The target is the bacterial ribonuclease VapC: MAVVDSGPLIAALNRADPHHRSCLEILTSLRHDVVVPALCVAEVAYLIGRRLGAEVEASFLAGLQALDVQGPSPEDWPPVAELVRRFADLPLGGTDASVVVLAERLEADHLVTLDRCHFSVVRPRGVEVLFPKRGG

The starting minibinder is: MKKENYERLKKLEKLAKKNGNPIMLFLVEIQFDFNEEDDDENLGDFYFDDEDVEFLIKILEKQ

In silico complex, binder last:
Amino acid sequence: MAVVDSGPLIAALNRADPHHRSCLEILTSLRHDVVVPALCVAEVAYLIGRRLGAEVEASFLAGLQALDVQGPSPEDWPPVAELVRRFADLPLGGTDASVVVLAERLEADHLVTLDRCHFSVVRPRGVEVLFPKRGG
Amino acid sequence: MKKENYERLKKLEKLAKKNGNPIMLFLVEIQFDFNEEDDDENLGDFYFDDEDVEFLIKILEKQ
Repeated sequence: MAVVDSGPLIAALNRADPHHRSCLEILTSLRHDVVVPALCVAEVAYLIGRRLGAEVEASFLAGLQALDVQGPSPEDWPPVAELVRRFADLPLGGTDASVVVLAERLEADHLVTLDRCHFSVVRPRGVEVLFPKRGG
Repeated sequence: MKKENYERLKKLEKLAKKNGNPIMLFLVEIQFDFNEEDDDENLGDFYFDDEDVEFLIKILEKQ
């Protein structure tokens, strides 16, 4: 089971992204075992709506019915806040912190991300972080 | 949408449904709406080109 953050989702949708092809490849290889954090969905939807308009954003949102989208449970918010406080110097933002907490609670095997700056430093316990390669 | 691209997307959709791959199905289904927007209505690089479709067909045919 893998958790996928905003970066790889955006890259898979955007042919101009240097990680486009590698993100398509890794995402399709994961098959049934993908969870997308709800705060990451919000970021992608916002970007799509601003760049491409409401009709494209609506299509993206409708397509989410095929995916396993999960948000923080009530018990996740204190650990999310603690991570933001602990890594304020990076900084680690609330969305990235929520990805860490979700991946740990779900006991994910992998976290797929393009954000080496944050996720080389802040690693979810027991989770292997995968960084798709450039070249696509 | 060009006729050849539409037919390739339909083939890809059929393969994705047959393989039961949720992430692939998600990516393919939204492409029909992106590609139904005629000609350069600021979709830019947010649609699959022929190379993407051929790449994904190859992956699904091997699964």

Every structure and binding outcome described here was predicted by computation, and none was measured.

## Variant 1

The first mutations were Phe26His and Glu37Asn, both in the binder's second helix. Phe26 lay against target Phe60, Gly63, Leu64 and Leu67, while Glu37 sat near the like-charged target Glu55. The variant ranked level with the starting design, which remained the template for further mutation. It could not be placed reliably on the target, so no contacts explained the tie.

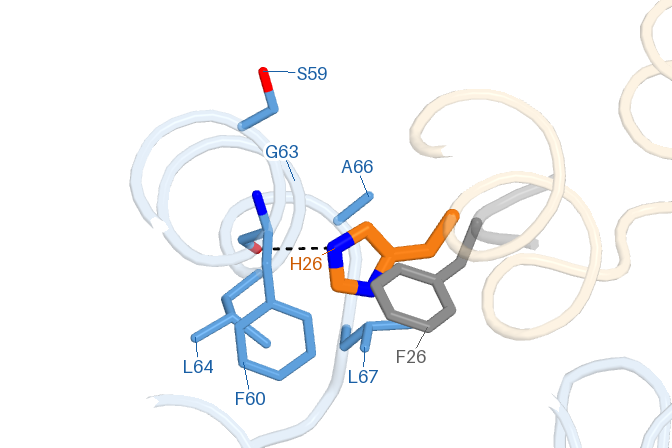
Phe26His is shown near target Phe60, Gly63, Leu64 and Leu67, with the old side chain gray, the new one orange and target residues blue. Only one of the repeated predictions is pictured each time, with dashes for its possible hydrogen bonds; the description keeps to bonds found in a majority of the models.

## Variant 2

Asp49Gly removed a loop residue that formed a salt bridge with target Arg15, and Phe55Tyr altered a third-helix ring resting on target Arg21 and Glu25. The ranking hardly moved, and the template was kept. Tyr55 added a hydrogen bond to target Glu25, while Gly49 only grazed Arg15. The changes may have offset each other, or both mattered little.

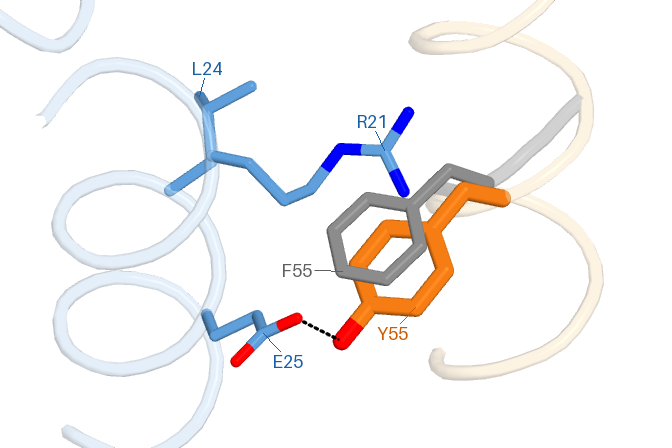
Phe55Tyr is shown beside target Arg21, Leu24 and Glu25.

## Variant 3

Phe46Trp enlarged a loop residue that met target Leu13, Asn14 and Leu52. It came with Leu56Met in the third helix, where leucine scarcely reached target Thr28. This pair scored above the template and replaced it. Trp46 kept the same partners, and Met56 settled against Thr28. A broader ring and a longer, flexible side chain plausibly fitted the surface more closely, though their contributions could not be separated.

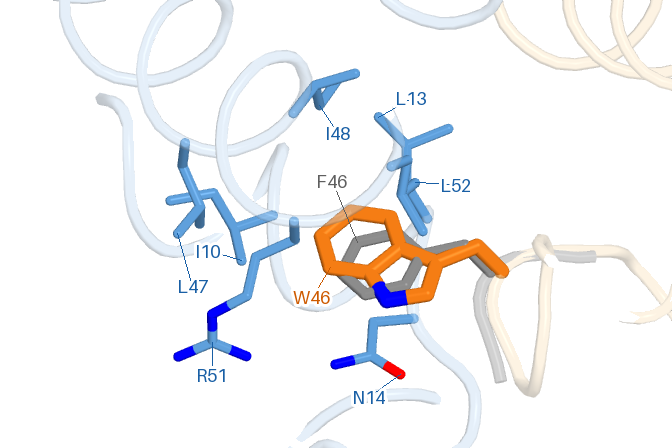
Phe46Trp is shown with target residues including Leu13, Asn14 and Leu52.

## Variant 4

Ile23Leu, Met56Gln, Ile59Val and Gln63Leu came together. Ile23, in the second helix, touched target Leu27 and Leu67. Met56 and Ile59 lay on target Thr28, Ile59 also reached target Glu25, and the terminal Gln63 hydrogen-bonded to Thr28's backbone. The variant ranked worse and was dropped. With no dependable model of the complex, disruption around Thr28 was only a possible cause.

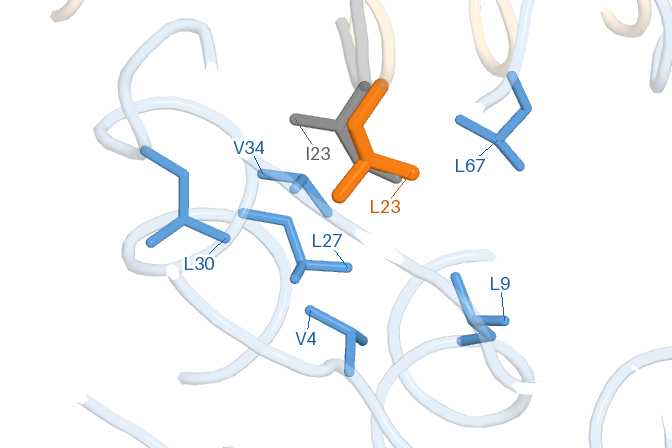
Ile23Leu is shown near target Leu27, Val34 and Leu67.

## Variant 5

Ile23Leu returned, now with Pro22Lys next to it. The proline had touched target His32, and the isoleucine target Leu27 and Leu67. The combination was expected to enhance affinity and became the template. Leu23 kept both partners and added target Val34, whereas Lys22 merely brushed target Ala66 and Leu67. Leucine's shape may have suited this hydrophobic patch, although replacing the proline could also have helped.

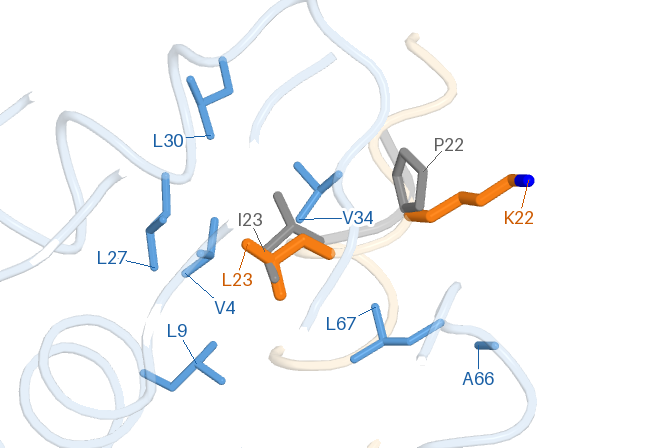
Ile23Leu and Pro22Lys are shown near target Leu27, Val34, Ala66 and Leu67.

## Variant 6

The mutations were Asp33Trp, Phe48Trp and Val53Ile. Asp33 in the second helix met target Ser59, Phe48 in the loop met target Leu24, and Val53 in the third helix had no lasting partner. The variant ranked better, and all three were carried forward. Trp33 stayed on Ser59, and Ile53 still lacked steady contact. Trp48 kept Leu24 and hydrogen-bonded to the backbone of target Ala12. Its ring NH, a donor that phenylalanine lacks, offered a plausible source of the gain.

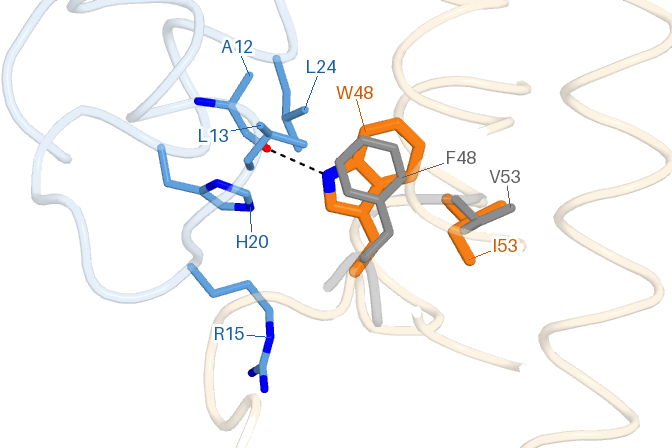
Phe48Trp and Val53Ile are shown with target Ala12, His20 and Leu24.

## Variant 7

Leu23Lys put a charge where leucine had met target Leu27, Val34 and Leu67. Alongside it, Gln31Val changed a second-helix residue skimming target Leu13, and Leu43Trp a loop residue on target Leu52. The result scored far below the template. Lys23 hydrogen-bonded to the backbones of target Leu27 and Leu30 but lost Leu67, Trp43 shifted to target Val56, and Val31 remained marginal. Burying a charge may have cost more than the new bonds repaid.

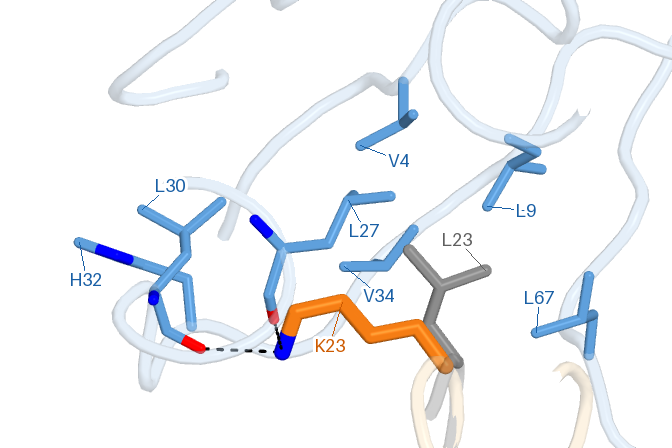
Leu23Lys is shown among target Leu27, Leu30, Val34 and Leu67.

## Variant 8

Leu23Ala and Ile30Val shortened two second-helix side chains, the first touching target Leu27, Val34 and Leu67, the second target Leu13 and Phe60. They were expected to reduce affinity and were not kept. Val30 retained both partners, but Ala23 held only Val34, suggesting that alanine left the hydrophobic patch underfilled.

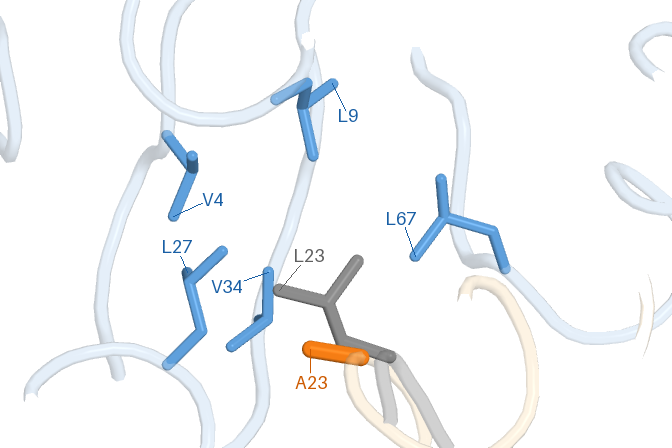
Leu23Ala is shown facing target Leu27, Val34 and Leu67.

## Variant 9

Trp46Met replaced the ring on target Leu13, Asn14 and Leu52, while Met56Gln made the residue on target Leu24 and Thr28 polar. This variant ranked far worse than the template. Both new residues kept those partners, and Gln56 even hydrogen-bonded to Thr28, although binder Asn21 lost its bond to that residue's backbone. The contacts alone hardly explained so large a drop, which may have reflected less buried nonpolar surface.

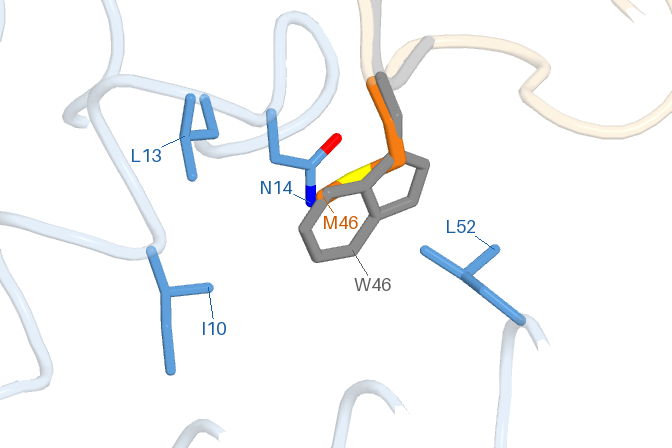
Trp46Met is shown against target Ile10, Leu13, Asn14 and Leu52.

## Variant 10

This variant combined Asn21Asp, Phe34Gly, Glu51Asn and Ile59Met. The loop residue Asn21 had bonded to the backbone of target Thr28, and Phe34 had leaned on target Val56. Glu51 had grazed target Arg21, while Ile59 had covered target Glu25, Thr28 and Ser29.

The set was expected to reduce affinity greatly, so the template stood. Asp21 traded the hydrogen bond for contact with target Arg31, Met59 kept only Thr28, Gly34 lost steady contact, and Asn51 stayed peripheral. Besides these losses, glycine may have destabilized the second helix.

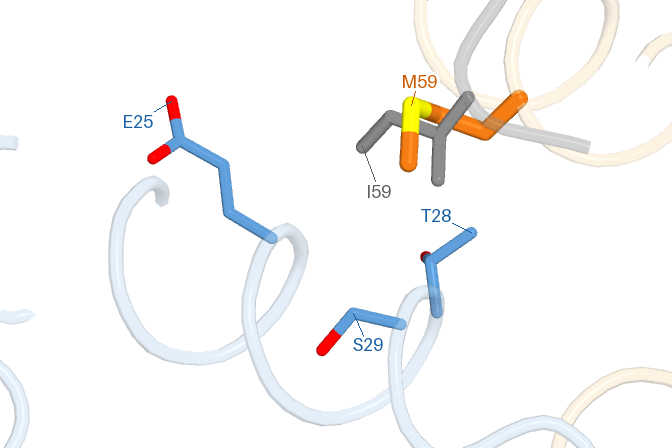
Ile59Met is shown beside target Glu25, Thr28 and Ser29.

## Variant 11

Phe26Asn removed the ring lying on target Phe60, Gly63, Leu64 and Leu67, and Phe34Tyr added a hydroxyl to the one on target Val56. The variant scored about even with the template, which stayed in place. Asn26 still touched Phe60 and Gly63 and bonded to the Phe60 backbone, while Tyr34 had no stable contact. New interactions, including binder Leu23 with target Leu9, may have compensated. Neither phenylalanine appeared indispensable.

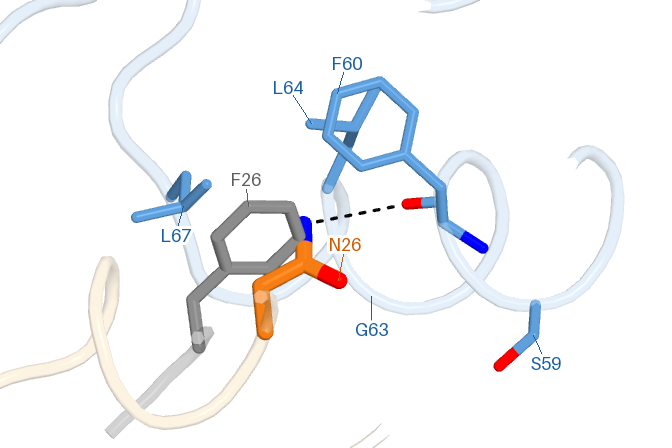
Phe26Asn is shown near target Phe60, Gly63, Leu64 and Leu67.

## Variant 12

Asp49Ser changed a salt-bridge partner of target Arg15, and Leu60Val shortened a third-helix residue resting on target Thr28. Together they ranked worse and were set aside. Each new side chain made only glancing contact with its old partner. Because the salt bridge had been lost without a net penalty in variant 2, weaker packing at binder position 60 seemed the likelier cause.

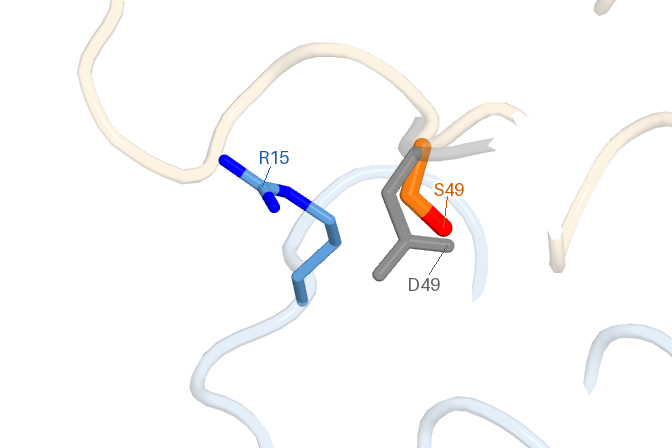
Asp49Ser is shown next to target Arg15.

## Variant 13

Gln31Gly and Leu60Asn altered residues that had, respectively, skimmed target Leu13 and pressed against target Thr28. The pair scored far below the template. Gly31 had no persistent contact, Asn60 scarcely reached Thr28, and binder Gln63 lost its bond to the backbone of target Ser29. This again suggested a preference for a sizeable nonpolar residue at binder position 60, though a glycine within a helix could have shared the blame.

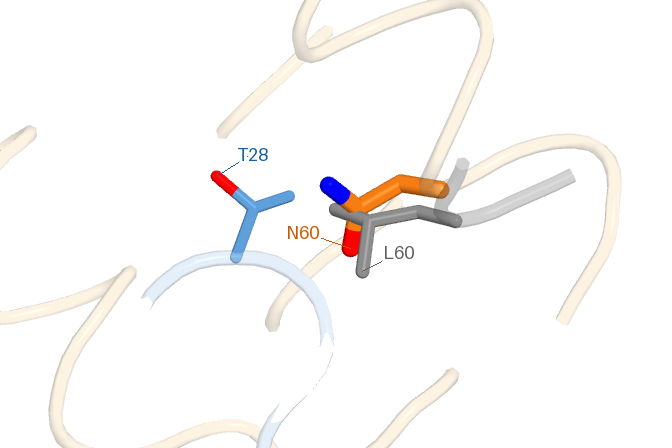
Leu60Asn is shown next to target Thr28.

## Variant 14

Asp38Val and Tyr47Ser both fell in the binder's long loop. Asp38 had no regular partner, and Tyr47 bonded to target Arg15 through its backbone. The variant ranked better and became the template. Ser47 preserved the backbone bond, and Val38 lightly touched target Val56. Elsewhere, binder Phe34 reached target Ile48 and binder Glu37 bonded to target Ser59. The mutated residues' own contacts explained little, so the benefit may have come from the loop resettling.

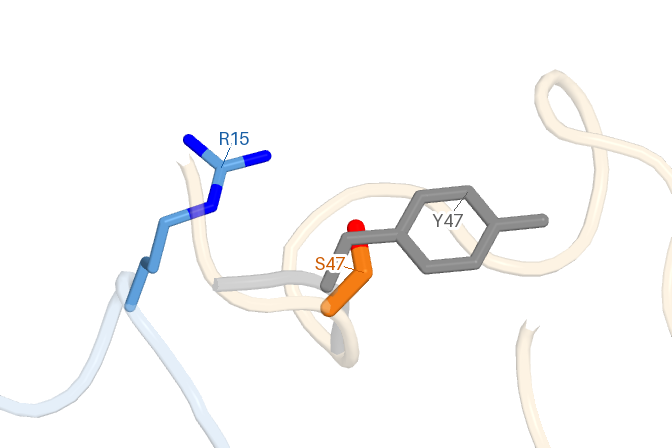
Tyr47Ser is shown with target Arg15.

## Variant 15

Next came Asn21Gln, Leu23Ile, Trp48Met and Ile59Thr. Asn21 had bonded to the backbone of target Thr28, and Leu23 had met target Leu27, Val34 and Leu67. Trp48 had engaged target Ala12 and Leu24, and Ile59 target Glu25, Thr28 and Ser29.

A large reduction in affinity was predicted, and none was kept. Gln21 bonded instead to the backbone of target Leu30, Ile23 lost Leu67, Met48 only brushed target Arg15, and Thr59 hardly reached Thr28. Losing packing at several sites probably added up.

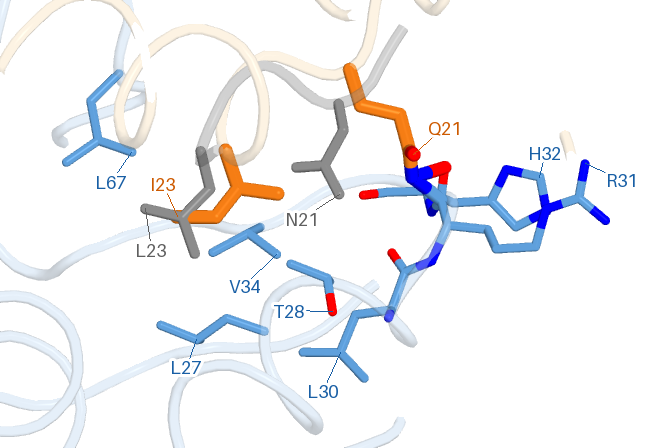
Leu23Ile and Asn21Gln are shown near target Leu27, Thr28, Leu30 and Val34.

## Variant 16

Gln31Arg, Phe34His and Glu37Asn in the second helix joined Asp52Ser in the third. Gln31 had grazed target Leu13, Phe34 had touched target Ile48, Leu52 and Val56, and Glu37 had bonded to target Ser59. Asp52 had lain against target Leu24, with a hydrogen bond to target His20 and a salt bridge to target Arg21.

The variant ranked far worse than the template. Ser52 lost both polar links, His34 kept only Val56, and Arg31 and Asn37 had no steady partners. Binder Asp45 also lost its salt bridge to target Arg15. Removing Asp52 was one plausible cause among several.

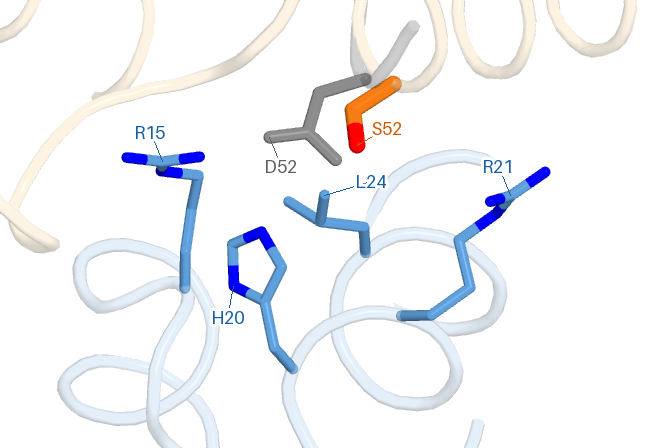
Asp52Ser is shown with target Arg15, His20, Arg21 and Leu24.

## Variant 17

Trp48Val removed the ring that bonded to target Ala12 and covered target Leu24, while Glu51Tyr enlarged a third-helix residue just within reach of target Arg21. The variant scored far below the template and was discarded. Tyr51 now rested on Arg21, but Val48 lost both partners and merely skimmed target Arg15. Binder Phe34 also lost target Ile48 and Leu52. Together with variants 6 and 15, this suggested that Trp48 anchored the loop.

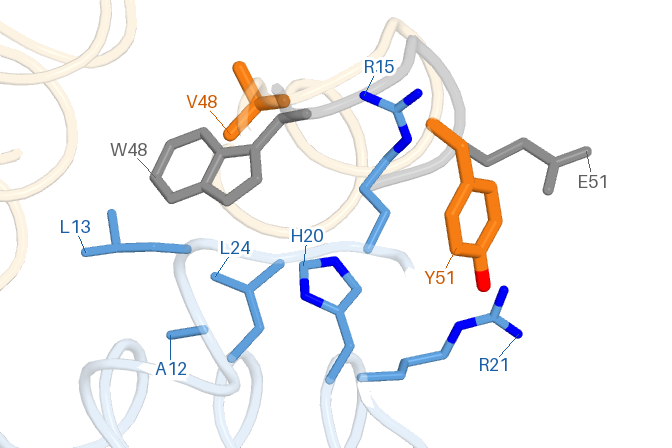
Trp48Val and Glu51Tyr are shown with target Ala12, Arg15, Arg21 and Leu24.

## Variant 18

Leu25Val and Ile30Phe in the second helix accompanied Gly44Arg and Asp49Ser in the loop. Leu25 had no lasting contact, and Ile30 touched target Phe60. Gly44 and Asp49 held target Arg15 by a backbone hydrogen bond and a salt bridge, respectively.

The four were expected to enhance affinity and were adopted. Phe30 spanned target Leu13, Val56 and Phe60, while Val25 remained unengaged. Arg44 kept the backbone bond but brought a like charge near Arg15, which Ser49 touched without a salt bridge. The ring's wider hydrophobic coverage may have outweighed these electrostatic costs, though no variant isolated it.

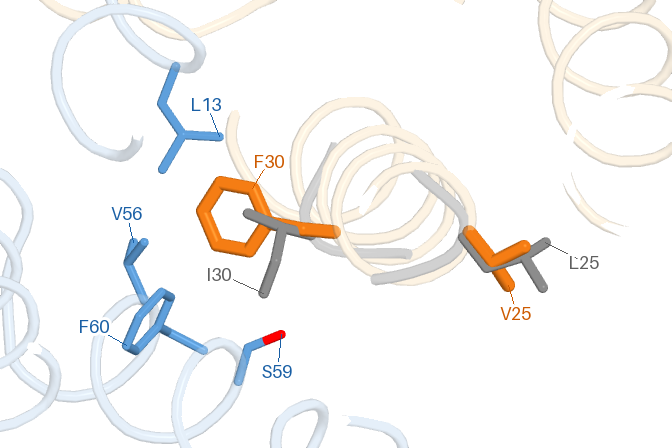
Ile30Phe and Leu25Val are shown with target Leu13, Val56, Ser59 and Phe60.

## What the predictions favor

Variant 18 was the best overall, ranking far better than the start, with a confidently predicted interface. Its sequence is: MKKENYERLKKLEKLAKKNGNKLMVFLVEFQFWFNEEVDDENLRDWSWSDEDIEFMIKILEKQ

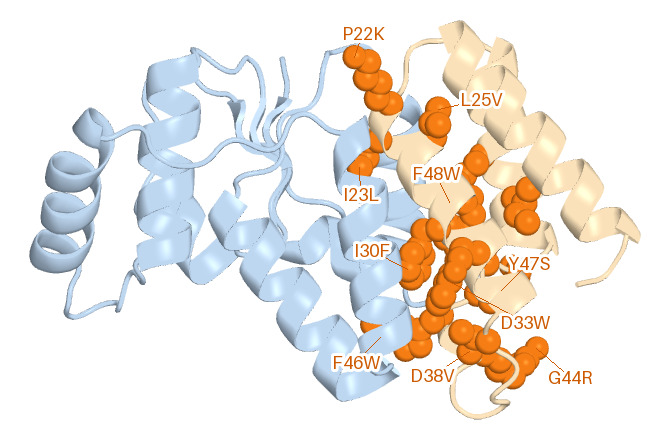
The final complex is shown with the target pale blue, the binder pale orange and side chains that differ from the start as orange spheres.

Mutations always came in groups, so preferences at single positions are inferences. The predictions chiefly favor well-fitted hydrophobic side chains on the binder: Leu23 against target Leu27, Val34 and Leu67, Phe30 across target Leu13, Val56 and Phe60, and Trp46 on target Leu13, Asn14 and Leu52. In the third helix, they favor nonpolar Met56, Ile59 and Leu60 around target Thr28.

The favored polar links run from binder Trp48 and Asn21 to the target backbone, from binder Asp52 to target His20 and Arg21, and from the binder's loop backbone and Asp45 to target Arg15. Binder positions 26, 47 and 49 appear more tolerant. The predictions argue against a charged or tiny residue at binder position 23, smaller replacements for Trp46 or Trp48, shorter or polar side chains at 56, 59 and 60, and glycine within the second helix.